A tryptophan on a loop of bacterial L-rhamnose mutarotase sits among the residues of a largely helical site, where acidic side chains mix with greasy ones. This enzyme is the target, and the binder is a nanobody. Every structure and effect on binding described here comes from computer prediction, not laboratory testing.

Target: MTKRYTMALDLKDDPTLIAEYEKFHQAVWPEIQKSIKDAGIEVMEIYRWENRLFMIMETTEDFSFEKKAAMDAANPKVREWEDLMWTYQQGLPGVPEGEKWQVMNKIFEL

Starting nanobody: QVQLQESGGGLVQPGGSLRLSCAASGTIVSRNTMGWYRQAPGKERELVASILPNGFLYYAESVEGRFTISRDNVKNTLYLQMNSLKPEDTAMYYCRDATTLSWGQGTQVTVSS

In silico complex, binder last:
Amino acid sequence: MTKRYTMALDLKDDPTLIAEYEKFHQAVWPEIQKSIKDAGIEVMEIYRWENRLFMIMETTEDFSFEKKAAMDAANPKVREWEDLMWTYQQGLPGVPEGEKWQVMNKIFEL
Amino acid sequence: QVQLQESGGGLVQPGGSLRLSCAASGTIVSRNTMGWYRQAPGKERELVASILPNGFLYYAESVEGRFTISRDNVKNTLYLQMNSLKPEDTAMYYCRDATTLSWGQGTQVTVSS
């Protein structure tokens, strides 16, 4: 059985930076795609409305954010990508400094 | 408050070289993501190269191997060394501080065919 997560994050509200962010996601580095798959993430989709991002992930049963964080910390390419992405991203209002994607609560299911 | 002043543009023959400079004030180039952008007539402004605070470099595919971004932390200045210039490199070149969202006024680079 797979697990499903939804997450939110903002982009800096600058049209040039938003366009660059989208361009980077048209050709995500192969090392990053591999790191995502190795962590047990089977589906990852990112959507944008204005400067707000929404991500859907579907993962294997044994996926954990703690394991992914440990894998990422040990991978120089992931750290390089995350530092580059932070140029374009910004935290949601009220989120502690340095935190990125925030897991959203499900409030309805049909 | 943040001021970015580009210089070093000009007219050059294909295959030639130019070095662009961006003198910064009101910001510290070593602490922010700094970048060079270019805009050809009728085109959108595009990222050419960037340097992150930790020193990681990014280059657009069209310039990789030919252009080098660097910075001088003492002079608080960003550089773009442009080698093997082609007519398609003709554009207005801008310095940007992507952390403060500041732009320079630009310097023209023209590569005659």

Numbering is sequential along each chain, not an antibody scheme, and all mutations are in the binder. At the start, its CDR2 loop lies against target F24, E80, D83 and L84, while T33 in CDR1 hydrogen-bonds to target T87. R96 in CDR3 forms a salt bridge with target D14, and framework residues Y37, L47 and W103 cover target T16 and E20. Each mutant is built on the best design so far, the working design.

Swapping F to Y at position 56 and T to E at 99 leaves predicted binding about the same. Y56 keeps target E80 and reaches the loop tryptophan, W29, while E99 turns a glancing contact with target K12 into a salt bridge. The added contacts bring no clear gain, and neither mutation is kept.

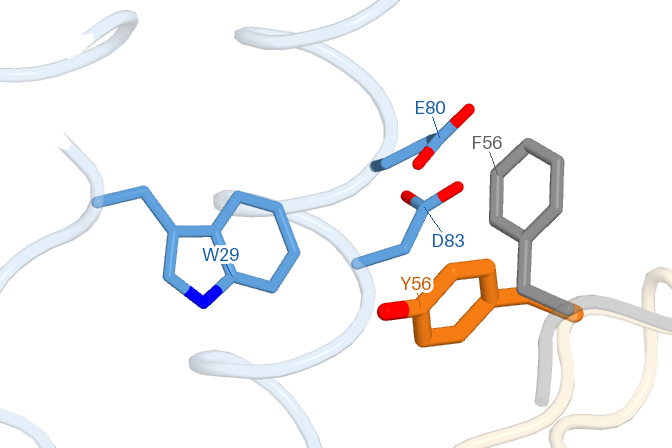
F56Y near target W29, E80 and D83, with the old side chain gray, the new one orange and target residues blue. Throughout, dashed lines are the polar contacts of just the one model drawn; a bond that most other predictions lack is treated as absent in the text.

Changing L to V at position 52, F to Y at 56 and Y to Q at 58 reduces predicted binding. L52 lay against target D83 and L84, and Y58 against target F24. Shrinking both may remove too much nonpolar surface, but the mutant has no reliable placement to inspect.

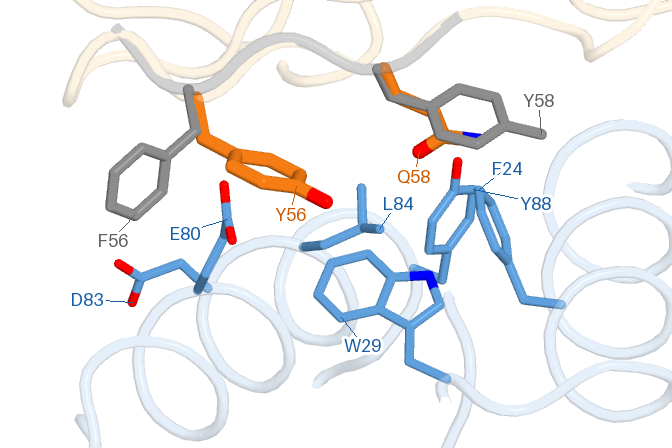
F56Y and Y58Q overlaid on the earlier pose, near target F24, W29, E80 and L84.

The binder is altered from N to G at position 54 and L to Q at 101, and its predicted grip loosens. The pose is uncertain, but glycine cannot make N54's side-chain hydrogen bond to target D83, and glutamine puts a polar group where leucine rested on target D14.

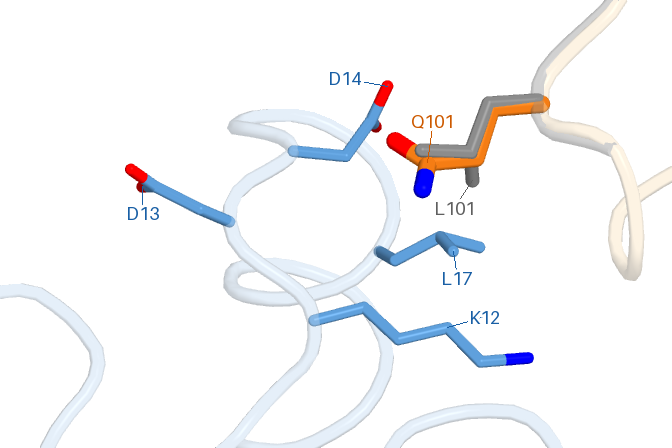
L101Q overlaid on the earlier pose, near target K12, D14 and L17.

With A to P at position 98 and T to D at 99, the modelled bond with the target is weaker. Both original residues only grazed the target, around K12. No dependable pose emerges, though proline could be constraining the CDR3 backbone.

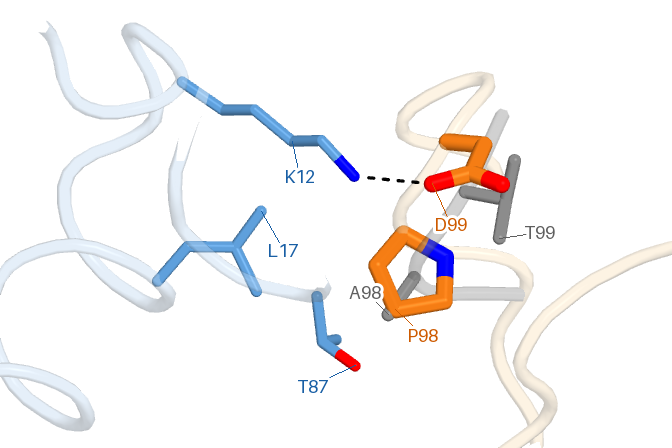
A98P and T99D near target K12, L17 and T87.

Swapping F to Y at position 56 and A to M at 98 gives a stronger predicted binder, the new working design. Y56 again adds target W29. Where alanine only brushed the surface, M98 settles against target T87 and Y88. Its long, flexible, nonpolar chain is the likelier contributor, although it is not tested alone.

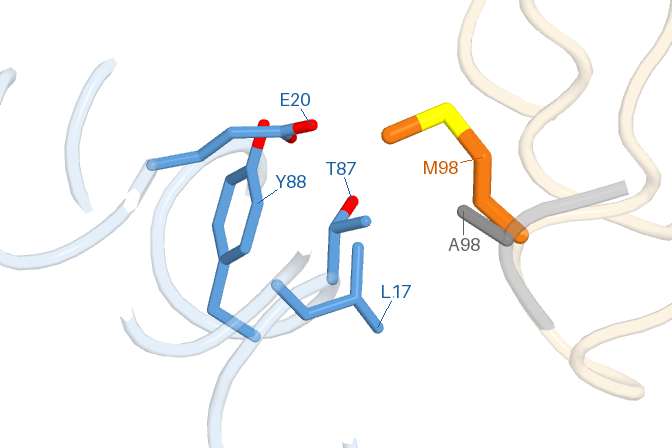
A98M near target L17, E20, T87 and Y88.

Changing N to T at position 54 and T to E at 99 improves predicted binding, and both carry forward. T54 gives up the hydrogen bond to target D83, while E99 pairs with the positive charge of target K12. That bridge accompanied no gain earlier, so its value may depend on its neighbours.

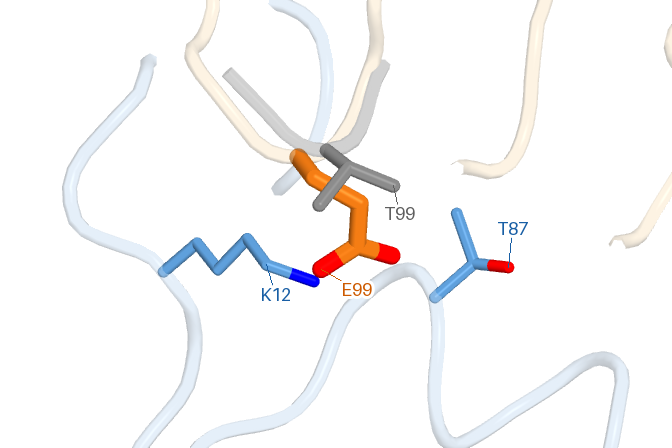
T99E near target K12 and T87.

The binder is altered from I to V at position 28, L to V at 52, L to T at 57 and Y to Q at 58. Its modelled grip tightens, making this the working design. Positions 28 and 57 have no steady contact before or after. V52 keeps target D83 but releases L84, which Q58 takes up on leaving target F24. T54 now hydrogen-bonds to target D83, and Y56 trades target W29 for D83. V52 and Q58 appeared in a weaker mutant earlier, so context evidently matters.

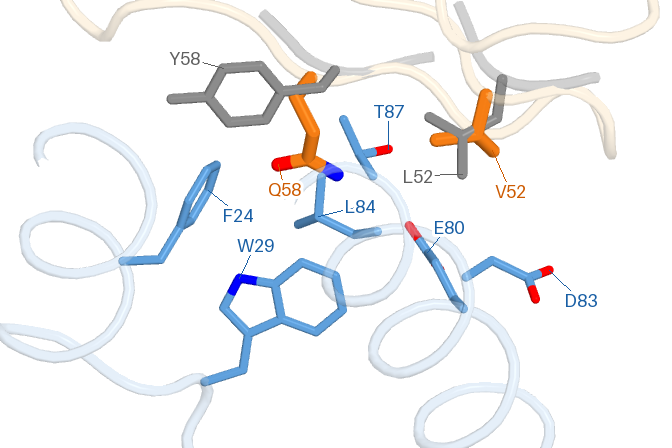
L52V and Y58Q near target F24, D83 and L84.

With Y to F at position 56 and M to K at 98, the predicted bond is far weaker. The pose is unresolved. F56 removes only a hydroxyl from the ring lying on target E80 and D83, whereas K98 brings a charge to methionine's place against target T87 and Y88, plausibly the costlier change.

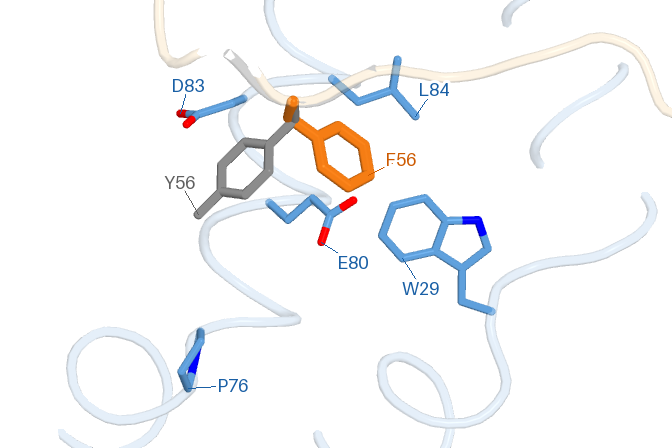
Y56F overlaid on the earlier pose, near target W29, E80 and D83.

Swapping T to N at position 33 and L to F at 101 leaves a much weaker predicted binder, with no trustworthy pose. T33 both hydrogen-bonded to and nestled against target T87, and L101 lay on target D14 and L17. Either replacement may be the wrong shape.

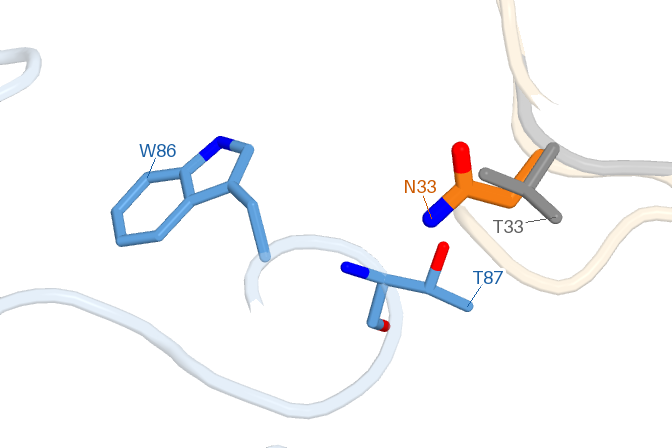
T33N overlaid on the earlier pose, near target W86 and T87.

Changing Q to W at position 58 and R to W at 96 sharply reduces predicted binding. The mutant cannot be placed with confidence. Tryptophan cannot replace R96's salt bridge to target D14, and may be too bulky where Q58 met target L84.

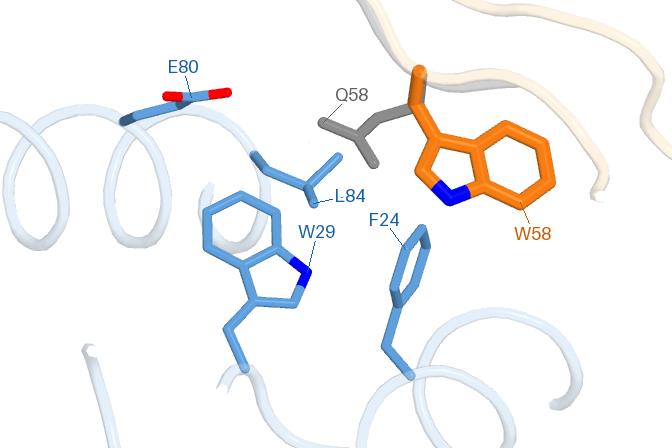
Q58W overlaid on the earlier pose, near target F24, W29 and L84.

The binder is altered from T to S at position 54 and Y to F at 56. Its predicted grip is about the same, and the working design stands. S54 preserves the hydrogen bond to target D83, F56 lies on target W29 and E80 instead of E80 and D83, and Q58 gains target F24. The tyrosine hydroxyl seems dispensable, which points to K98 as the earlier problem.

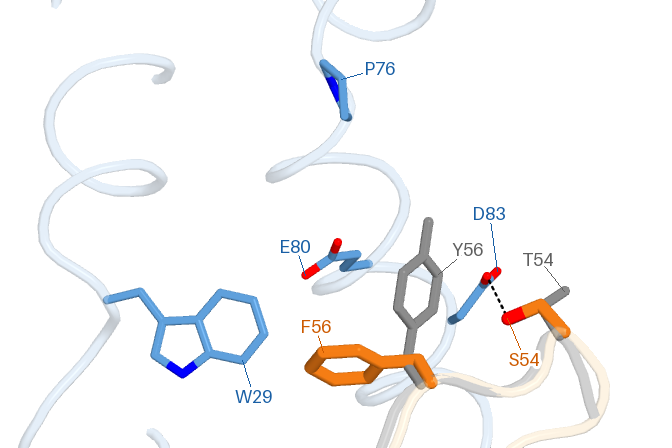
Y56F and T54S near target W29, E80 and D83.

With V to I at position 52, T to E at 54, M to S at 98 and E to M at 99, the computed bond is far weaker. There is no firm pose, and blame cannot be divided. E54 would put a negative charge beside target D83, which V52 also touched, S98 shortens the reach toward target Y88, and M99 cannot bridge to target K12.

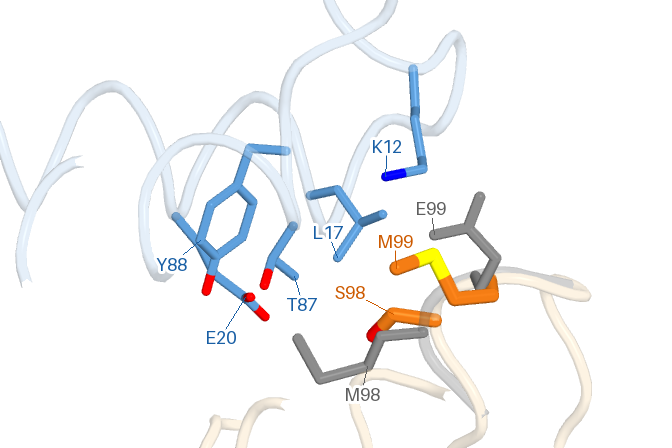
M98S and E99M overlaid on the earlier pose, near target K12, T87 and Y88.

Swapping V to I at position 29, R to K at 31 and T to S at 54 yields a stronger predicted binder, which becomes the working design. The CDR1 positions, 29 and 31, make no steady contact before or after, and S54 hydrogen-bonds to target D83 as threonine did. The contacts do not explain the gain.

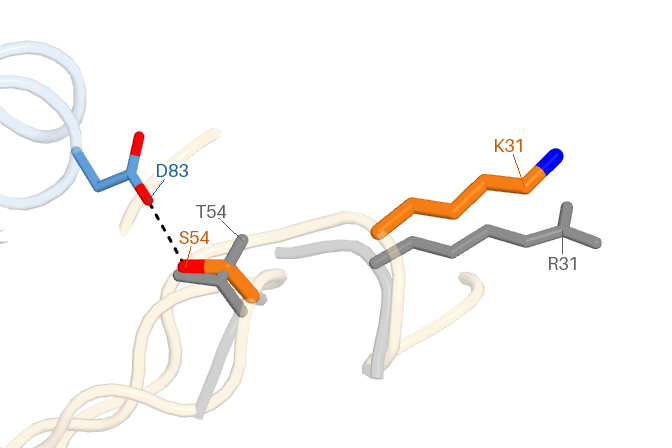
T54S and R31K, with target D83.

Changing Y to S at position 56 and M to A at 98 reduces predicted binding. S56 keeps target E80 but loses D83. A98 leaves target T87 and Y88, instead touching L17 and making a backbone hydrogen bond to K12. V52 gains target L84, while L101 loses target L17. The new contacts apparently cannot make up for two large side chains.

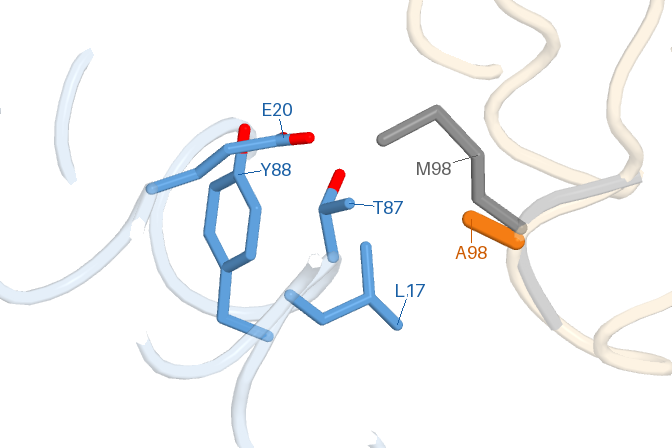
M98A near target L17, E20, T87 and Y88.

The binder is altered from T to S at positions 33 and 57, R to K at 96 and L to S at 101. Its predicted grip loosens greatly, and no convincing pose remains. T57 only skimmed target E80, but the others held target T87, D14 and L17. Lysine keeps the charge, yet may not reproduce arginine's geometry.

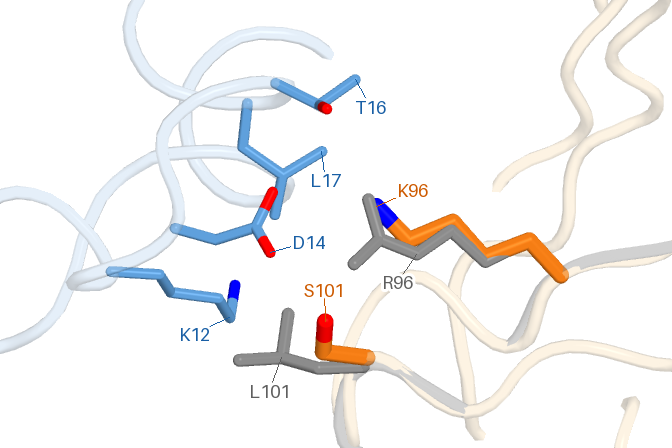
L101S and R96K overlaid on the earlier pose, near target D14, T16 and L17.

With V to A at position 52, S to T at 54 and L to I at 101, the modelled bond is far weaker and the pose uncertain. T54 has been accommodated before, so suspicion falls on alanine's shorter reach toward target D83, or isoleucine's different branching against target D14 and L17.

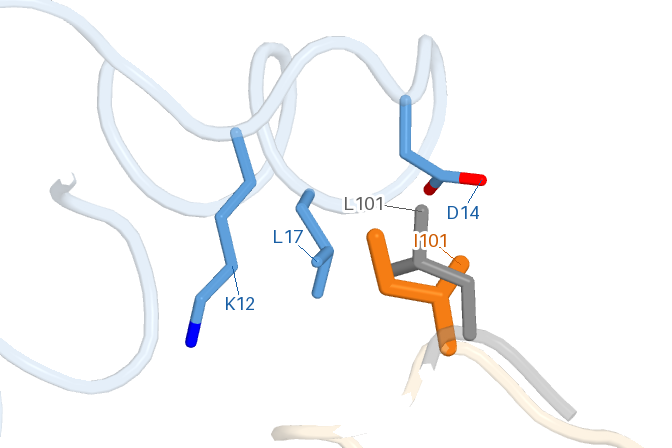
L101I near target K12, D14 and L17.

Swapping V to F at position 52 and Y to D at 56 leaves a far weaker predicted binder. F52 shifts from target D83 to L84, and D56 makes no steady contact, perhaps repelled by target E80 and D83. S54 loses its hydrogen bond and Q58 loses target L84, although M98 gains a backbone hydrogen bond to target K12.

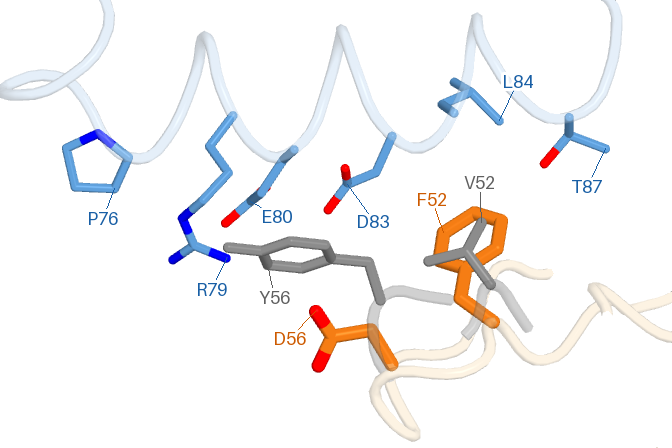
V52F and Y56D near target E80, D83 and L84.

Changing V to L at position 52 and M to A at 98 greatly reduces predicted binding, with no reliable pose. Both restore starting residues. Alanine presumably forfeits target T87 and Y88 again, and leucine may no longer fit beside target D83 in the remodelled CDR2.

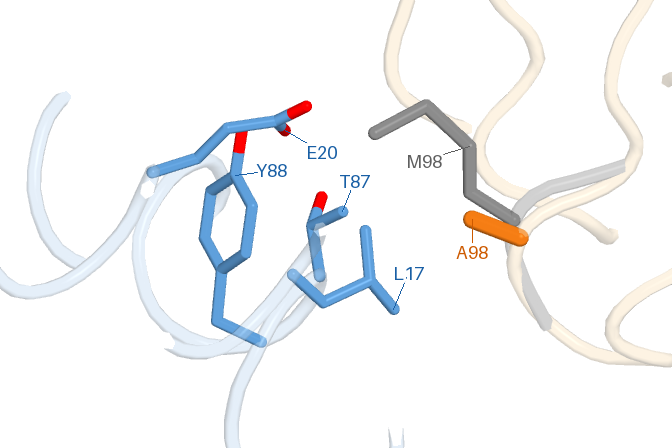
M98A overlaid on the earlier pose, near target L17, T87 and Y88.

The binder is altered from Q to F at position 58 and M to L at 98, and its predicted grip loosens. F58 exchanges target L84 for F24. L98 keeps target T87 but touches L17 instead of Y88, and Y37 loses target T16. Being nonpolar may not be enough at 98 without methionine's reach.

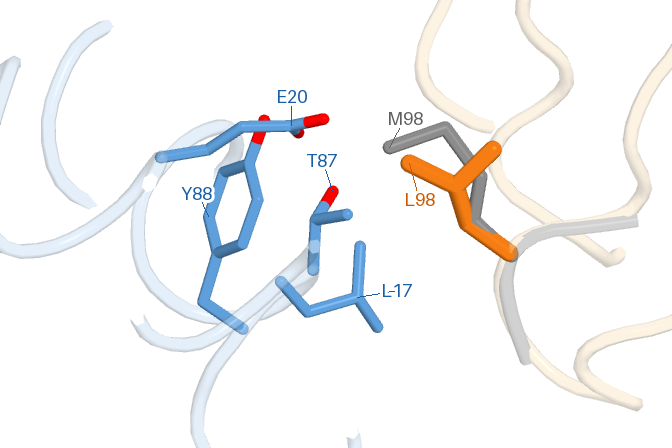
M98L near target L17, E20, T87 and Y88.

The best design overall is the one that introduced I29, K31 and S54. It is predicted to bind far better than the start, with a confidently modelled interface.

Final nanobody: QVQLQESGGGLVQPGGSLRLSCAASGTVISKNTMGWYRQAPGKERELVASIVPSGYTQYAESVEGRFTISRDNVKNTLYLQMNSLKPEDTAMYYCRDMETLSWGQGTQVTVSS

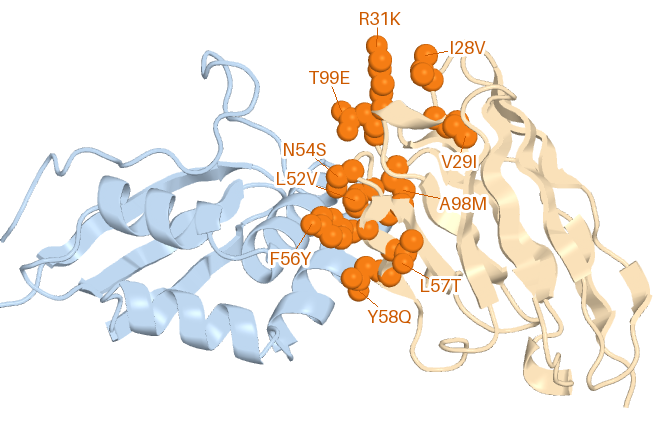
The final complex, with the target pale blue, the binder pale orange and side chains that differ from the start as orange spheres.

The predictions favor a binder that holds both the target's helices and its charged loop. On the helices, they favor T33 and a long, unbranched M98 against target T87, with the methionine reaching Y88, and framework Y37 and L47 on target E20. Around target E80, D83 and L84, they favor a compact V52, a small hydroxyl side chain at 54, an aromatic ring at 56 and Q58. At the loop, R96 and E99 complement target D14 and K12, with L101 resting on D14 and L17.

The modelled results argue against acidic residues at 54 or 56, a charged or shortened residue at 98, bulky rings at 52 or 58, and replacing T33, R96 or L101. Because the mutations always came in groups, these preferences remain inferences about which combinations work together.